Scientist: How does the starting minibinder sit on its target, a DUF4936 family protein from Betaproteobacteria?

Target: MGYDMQTATTLFVYYKITTAQHVTTLHLLRLMAQNLKAQYRDLEIEMMQRPEVSSDGLETWMEVYRYPGGVTSEMIAKIATSAQESGLPLARKVEIFIPLV

Starting binder: MARRKVTEDEAYEFAKRVIEEMNRRSKNPKASDRTLRIASSILALVAEGKPPEEFESEFDEYKKEFPSDAEVIEELKKEWKKFLQ

Backbone model:
């Protein structure tokens, strides 16, 4: 039996892009973040990348989502839909973490 | 012939204003997902110097679904043309 109560989940989303796509993808990500924050005023979104480019010429980007009380399953679905609507890369990896106690 | 060349950053700032204005003026809570799609598409089109006529079918679809927002859309088309001048 699964435990139904939610904990303070943090959502991590990461993917690889080419350096040629950097400026355009960053603009799309910023538009998405703006629109998400208009819907979820207290949503926190951090955007970062690895300092190195992979041997195959790709940058690795990370988006981190936090919300008071945790990022809910409804919000995770909304973030995924918003990424699709914005035209962000489809090969996005999603990881969910809770506080280590 | 000389054309106004829009930088990626200029197109982004325009698209950002689109989201701000549509979210501020829309009377329709369900429009926010469509607003994001519109702004993201406009970013790409404006960066290529393309006019709002390239996006007419999407504007028509929006106005059919959200007719109370028709004025916002028509103002957006005018601002888009002006931005490219």
């Amino acid at each position: 039996m699964g435990y139904d109560m939610q904990t303070a989940t943090t959502l991590f989303v990461y993917y690889k892009i080419t350096t040629a796509q950097h400026v355009t993808t960053l603009h799309l990500l910023r538009l998405m973040a703006q629109n998400l924050k208009a819907q979820y005023r207290d949503l926190e979104i951090e955007m970062m990348q690895r300092p190195e480019v992979s041997s195959d010429g790709l940058e690795t980007w990370m988006e981190v989502y936090r919300y008071p009380g945790g990022v809910t399953s409804e919000m995770i679905a909304k973030i995924a839909t918003s990424a699709q609507e914005s035209g962000l890369p489809l090969a996005r990896k999603v990881e969910i973490f809770i506080p280590l106690v | 012939m000389a054309r106004r060349k829009v930088t990626e950053d200029e197109a982004y700032e325009f698209a950002k204003r689109v989201i701000e204005e549509m979210n501020r003026r829309s009377k329709n809570p369900k429009a926010s997902d469509r607003t994001l799609r519109i702004a993201s598409s406009i970013l790409a089109l404006v960066a290529e110097g393309k006019p709002p006529e390239e996006f007419e079918s999407e504007f028509d679809e929006y106005k059919k679904e959200f007719p109370s927002d028709a004025e916002v859309i028509e103002e957006l088309k005018k601002e888009w043309k002006k931005f490219l001048q």

Colleague: It uses two helices and the loop between them. Binder Tyr12, Ala15 and Ile19 on the first helix, and Leu36 and Leu43 on the second, gather around target Leu31. Polar contacts with target Thr24, His27, Gln34, Asn35, Lys78 and Glu85 surround this hydrophobic patch. All structures here, and all gains, losses and neutral effects, are computed rather than measured.

Scientist: Does the binder's Arg37→Phe mutant bind more tightly or more loosely than the start?

Colleague: More loosely, by prediction. Phenylalanine on the second helix still rests against target Glu85 but cannot keep arginine's salt bridge, which suggests the charge matters.

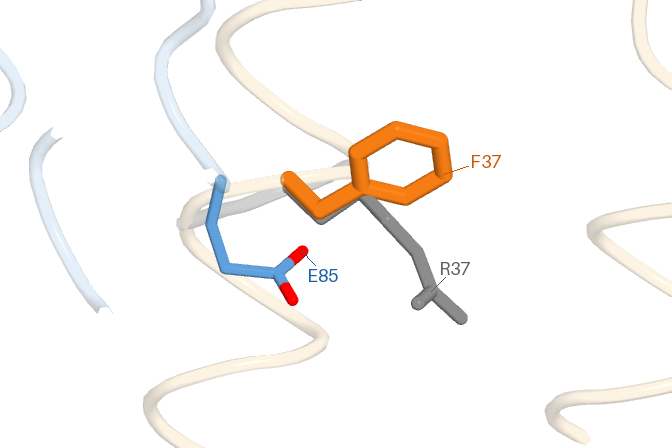
Arg37→Phe beside target Glu85, with the old side chain gray, the new one orange and target residues blue. Only one of the repeated predictions is pictured each time, with dashes for its possible hydrogen bonds; the text follows the consensus of the predictions, so the two can differ.

Scientist: Would Lys16→Thr + Asp33→Asn hurt binding?

Colleague: No, it is predicted to help greatly. Binder Thr16 keeps the backbone hydrogen bond to target Gln34 and now nestles against that residue. Binder Asn33 trades a salt bridge with target Lys78 for a hydrogen bond and touches target Glu85. Removing a negative charge near that glutamate may help, but neither mutation is tested alone. Both carry forward in the running best.

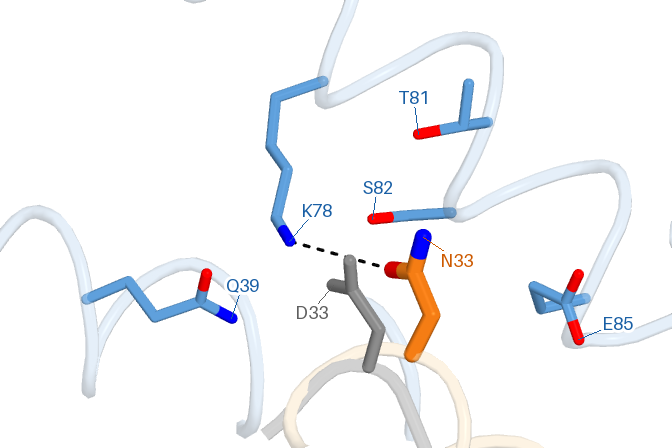
Asp33→Asn with target Lys78, Thr81, Ser82 and Glu85.

Scientist: Ile19→Val + Ser40→Gly would impair recognition of the target. True?

Colleague: True, predicted recognition suffers badly. The shorter valine no longer reaches target Leu31, and glycine only grazes target Ser86, where serine sat snugly. Hydrogen bonds to target Gln34 and Lys78 also disappear. Thinner packing on both helices probably contributes, though each mutation's share is unknown.

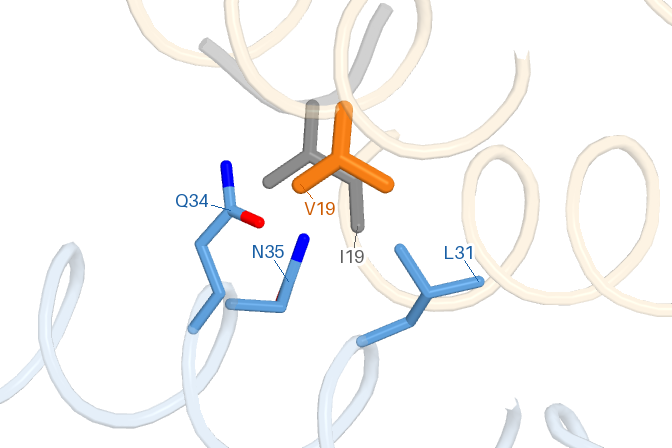
Ile19→Val with target Leu31, Gln34 and Asn35.

Scientist: Does Tyr12→Lys raise, lower or preserve binding?

Colleague: It sharply lowers predicted binding. The tyrosine lies across target His27, Arg30 and Leu31, whereas the mutant has no reliable placement. A flexible, positive chain is presumably a poor substitute for a broad ring beside an arginine and a leucine.

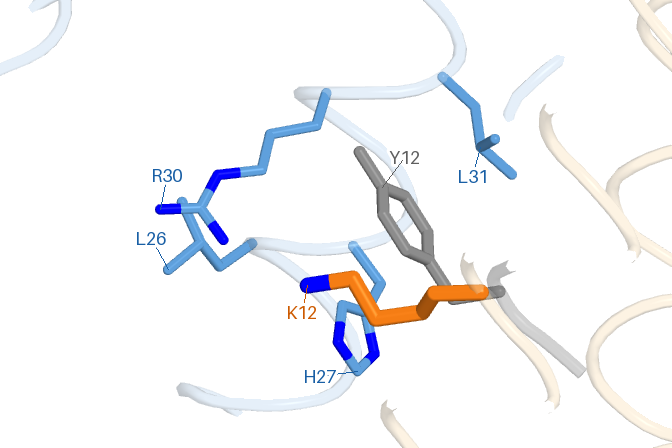
Tyr12→Lys laid onto the earlier pose, near target His27, Arg30 and Leu31.

Scientist: Is the Thr35→Leu mutant tighter or looser than the running best?

Colleague: Far looser, as modelled. Binder Thr35, on the second helix, only brushes target Asn35, yet with leucine the complex becomes uncertain. So slight a contact doesn't explain the loss.

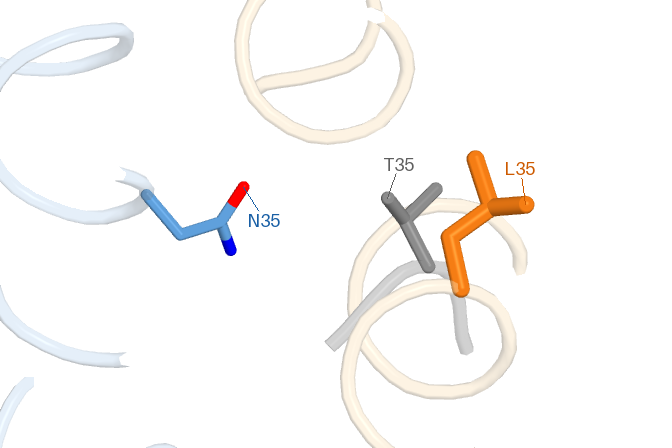
Thr35→Leu laid onto the earlier pose, beside target Asn35.

Scientist: Would Asp9→His + Leu36→Asp hurt how the binder sticks?

Colleague: Yes, it's predicted to hurt severely, leaving no dependable arrangement. In the running best, binder Asp9 hydrogen-bonds to target His27, and binder Leu36 fits among target Leu31, Met32, Asn35 and Ser82. Burying a charge in that partly greasy site is likely costly, although the histidine may also contribute.

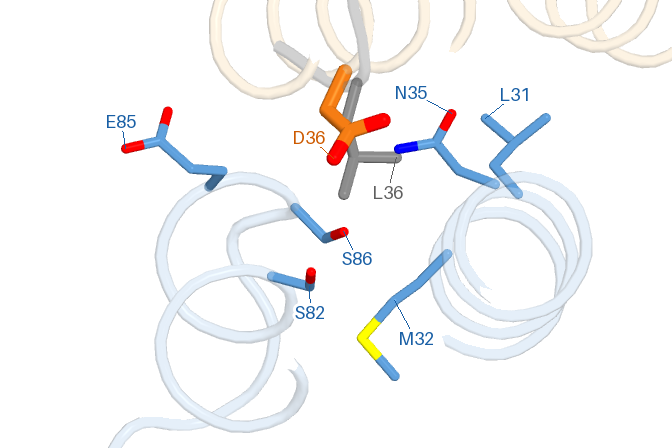
Leu36→Asp laid onto the earlier pose, among target Leu31, Met32, Asn35 and Ser82.

Scientist: Tyr12→Leu would impair recognition. True?

Colleague: True, it is expected to be greatly impaired, and the mutant cannot be placed with confidence. Leucine is hydrophobic, but that alone seems insufficient. Spanning target His27, Arg30 and Leu31 may take tyrosine's reach and flat face.

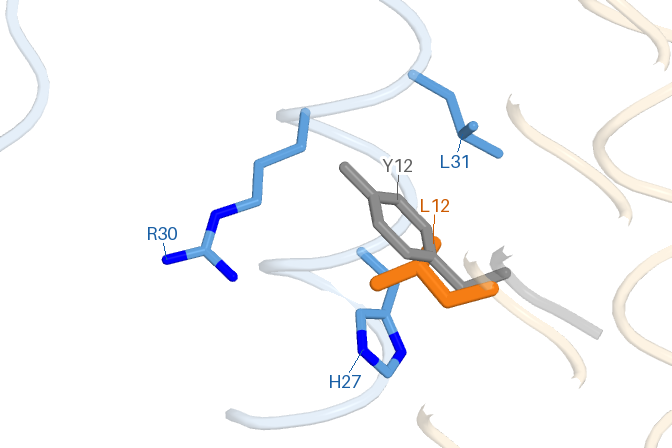
Tyr12→Leu laid onto the earlier pose, with target His27, Arg30 and Leu31.

Scientist: Does Glu8→Tyr + Leu36→Met raise, lower or preserve binding?

Colleague: It lowers computed binding a great deal. Binder Tyr8 still engages target His27 but gives up glutamate's hydrogen bonds to target Thr24. Binder Met36 keeps most of leucine's neighbours, exchanging target Ser82 for Ser86. Binder Asp9, Tyr12 and Asn33 lose contacts too. Disruption along the first helix is a plausible cause, but the mutations' effects can't be separated.

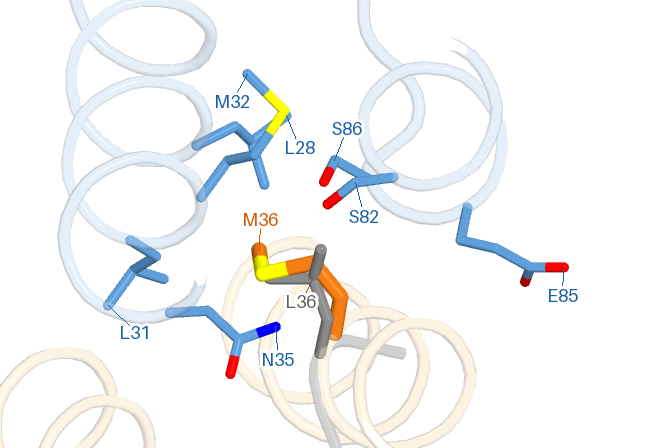
Leu36→Met with target Leu31, Met32, Asn35, Ser82 and Ser86.

Scientist: Does Tyr12→Met + Ser40→Phe make binding tighter or looser?

Colleague: Much looser in the prediction, with no trustworthy pose. Methionine removes the ring covering target His27, Arg30 and Leu31, while phenylalanine adds bulk where a small serine meets target Ser86. The lost ring could be enough, so crowding remains only a possibility.

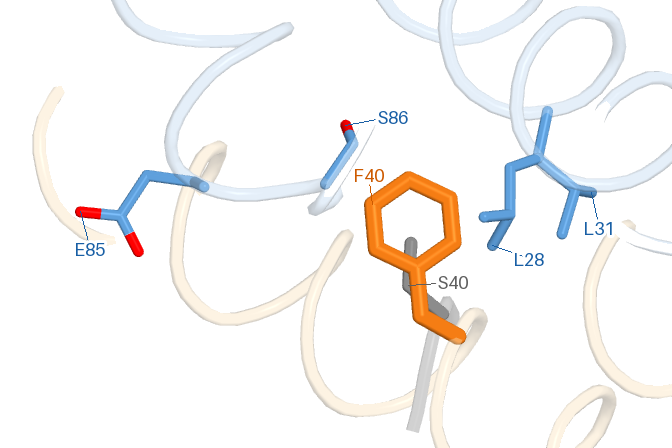
Ser40→Phe with target Leu28, Leu31, Glu85 and Ser86.

Scientist: Would Glu8→Gln hurt binding?

Colleague: Yes, it's expected to hurt. This glutamate, early in the first helix, touches and hydrogen-bonds to both target Thr24 and His27. Glutamine retains only hydrogen bonding to the threonine. The side chains are similar in size, so the carboxylate seems to matter.

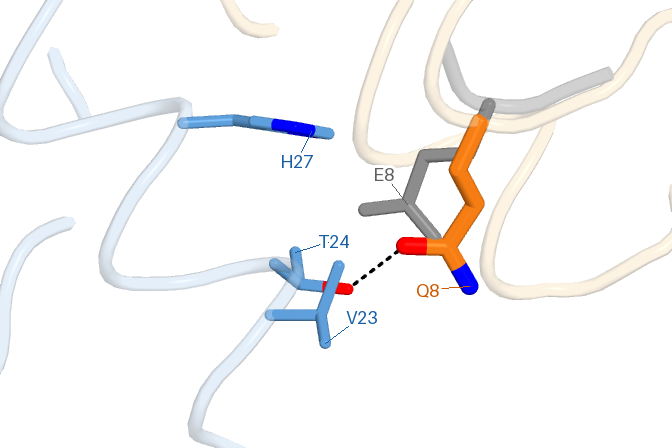
Glu8→Gln with target Val23, Thr24 and His27.

Scientist: Ser32→Glu would impair recognition. True?

Colleague: True, modelled recognition declines. This loop position keeps its contacts with target Asn35 and Gln39, and its hydrogen bond to target Lys78 becomes a salt bridge. However, binder Asn23 loses its hydrogen bond to target Asn35. The new charge pair apparently doesn't repay that loss or the cost of drawing glutamate out of water.

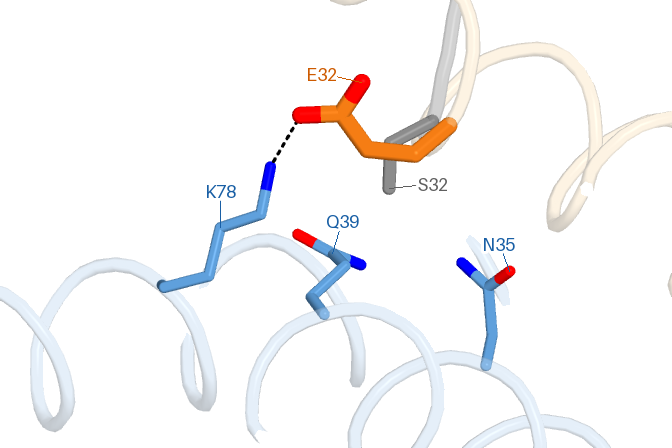
Ser32→Glu with target Asn35, Gln39 and Lys78.

Scientist: Does Thr16→Gln + Ile19→Ser raise, lower or preserve binding?

Colleague: It lowers predicted binding steeply, and the binder's position is unresolved. Binder Thr16 normally meets target Gln34, and binder Ile19 leans on target Leu31, Gln34 and Asn35. A small polar serine probably can't fill that space, although glutamine may share the blame.

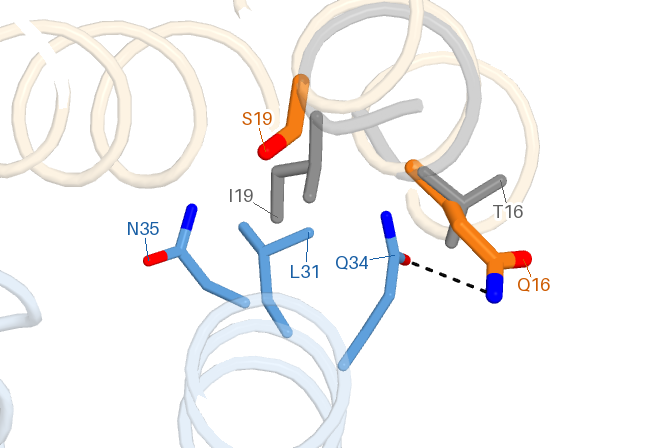
Thr16→Gln + Ile19→Ser with target Leu31, Gln34 and Asn35.

Scientist: Does the Leu43→Trp mutant hold on more tightly or more loosely?

Colleague: Far more loosely, by computation. Tryptophan on the second helix keeps leucine's contacts with target His27 and Leu28, and hydrogen-bonds to the backbone of target Thr24. But binder Glu8, Asp9 and Asn33 lose hydrogen bonds to target Thr24, His27 and Lys78, respectively. The large ring seems to gain its contacts at the expense of others.

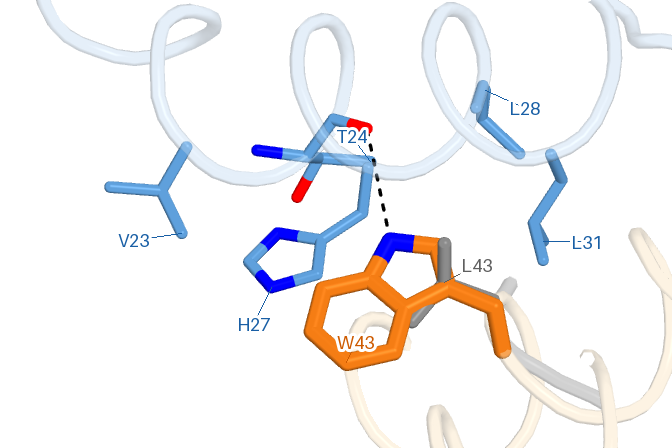
Leu43→Trp with target Thr24, His27 and Leu28.

Scientist: Would Leu36→Ile hurt how it sticks?

Colleague: No, the prediction shows no real effect. Isoleucine still meets target Leu31, Met32 and Asn35, shifting from target Ser82 to Ser86, while binder Asn33 loses its hydrogen bond to target Lys78. A similarly sized hydrophobic residue appears adequate. The running best keeps leucine.

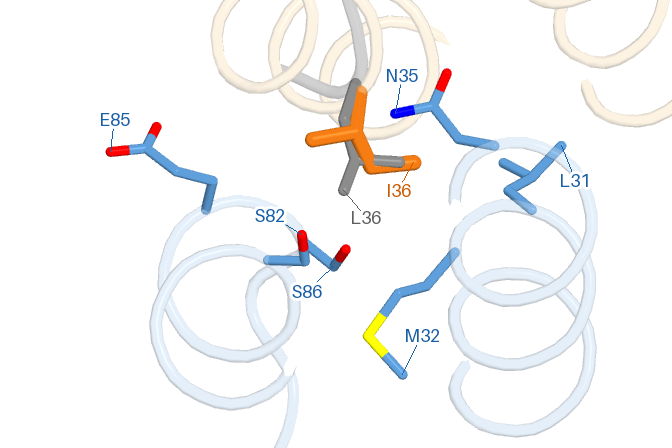
Leu36→Ile with target Leu31, Met32, Asn35, Ser82 and Ser86.

Scientist: Ala44→Arg would impair recognition. True?

Colleague: Not true; predicted recognition improves. This second-helix alanine makes no consistent contact, whereas arginine lies against target Leu28 and hydrogen-bonds to the backbone of target Ser86. Its long hydrocarbon stem and polar tip seem to suit those two partners. Arg44 joins the running best.

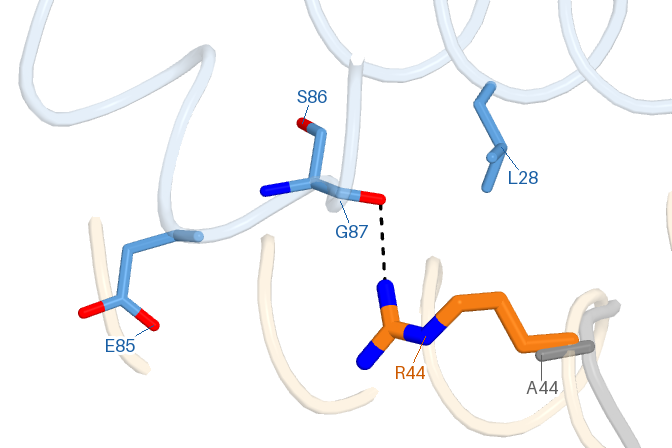
Ala44→Arg with target Leu28, Glu85, Ser86 and Gly87.

Scientist: Does Ala31→Gly raise, lower or preserve binding?

Colleague: It raises computed binding. The loop alanine has no lasting contact, but glycine makes backbone hydrogen bonds to target Asn35 and Lys78. Binder Lys30 now touches target Ala38, and binder Asn33 switches its hydrogen bonding from target Lys78 to Thr81 and Ser82. Binder Glu8 loses its hydrogen bond to target His27, and binder Ser32 leaves target Gln39. Glycine's backbone freedom may let the loop settle closer. Gly31 is carried forward.

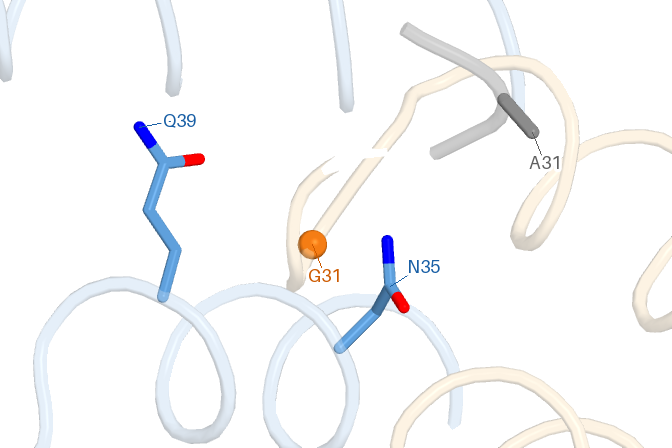
Ala31→Gly near target Asn35 and Gln39, with the old binder laid onto the new pose.

Scientist: Is the Tyr12→Ala mutant tighter or looser than this running best?

Colleague: It is predicted to be much looser. Alanine touches target His27 but falls short of target Arg30 and Leu31. The binder's loop region also rearranges, losing contacts at target Asn35 and Ala38 while gaining hydrogen bonds to target Gln39 and Lys78. Again, the missing ring is the likely cause.

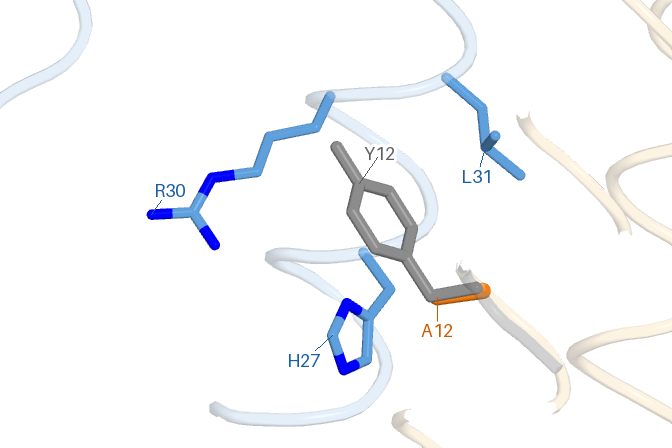
Tyr12→Ala with target His27, Arg30 and Leu31.

Scientist: Would Asn33→Tyr + Ser40→Tyr hurt binding?

Colleague: Yes, it's expected to hurt badly, and no convincing complex emerges. In the running best, binder Asn33 hydrogen-bonds to target Thr81 and Ser82, and binder Ser40 sits against target Ser86. Bulky rings may prevent this close approach, though either could be responsible.

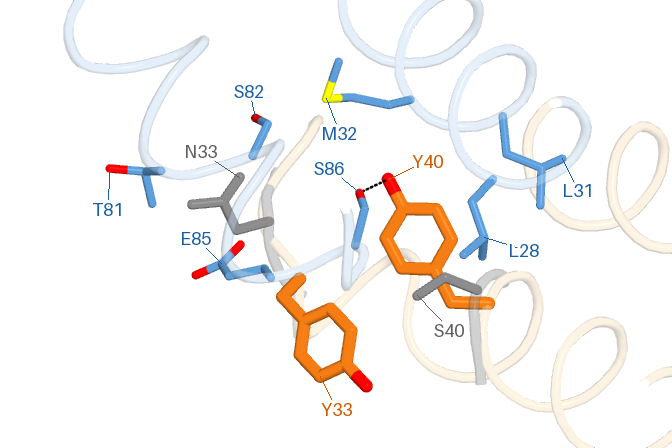
Asn33→Tyr + Ser40→Tyr with target Leu28, Leu31, Thr81, Ser82 and Ser86.

Scientist: Which design is best overall?

Colleague: The one carrying Lys16→Thr + Ala31→Gly + Asp33→Asn + Ala44→Arg. It is predicted to bind far better than the start, with a confidently modelled interface.

Its sequence: MARRKVTEDEAYEFATRVIEEMNRRSKNPKGSNRTLRIASSILRLVAEGKPPEEFESEFDEYKKEFPSDAEVIEELKKEWKKFLQ

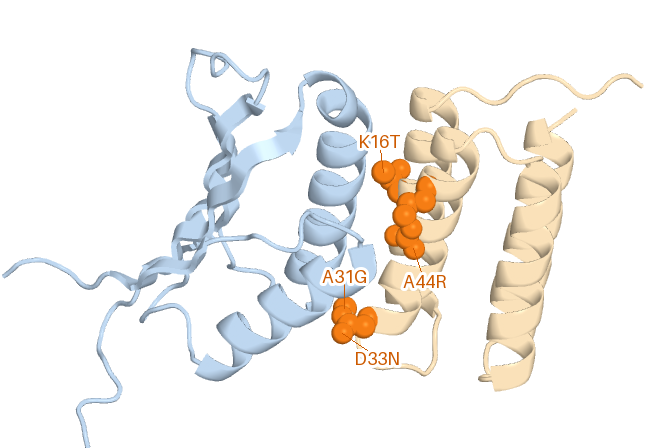
The final complex, with the target pale blue, the binder pale orange and side chains that differ from the start as orange spheres.

Scientist: What does this target want from a binder?

Colleague: The predictions favor a hydrophobic centre around target Leu31, formed by the binder's aromatic Tyr12 together with Ala15, Ile19, Leu43 and either leucine or isoleucine at 36.

Around it, they favor binder Glu8 at target Thr24, positive Arg37 at target Glu85, and long Arg44 reaching target Leu28 and the backbone of target Ser86. Glycine at binder position 31 lets the loop engage target Asn35 and Lys78. The neutral, polar binder residues Thr16 and Asn33 are supported as a pair.

On the binder, they disfavor replacing Tyr12 with a nonaromatic residue, and placing tryptophan at 43, glutamate at 32 or, for unclear reasons, leucine at 35. Shrinking Ile19, putting a charge at 36 and swapping Ser40 for glycine or a ring also look risky, though that evidence comes only from double mutants.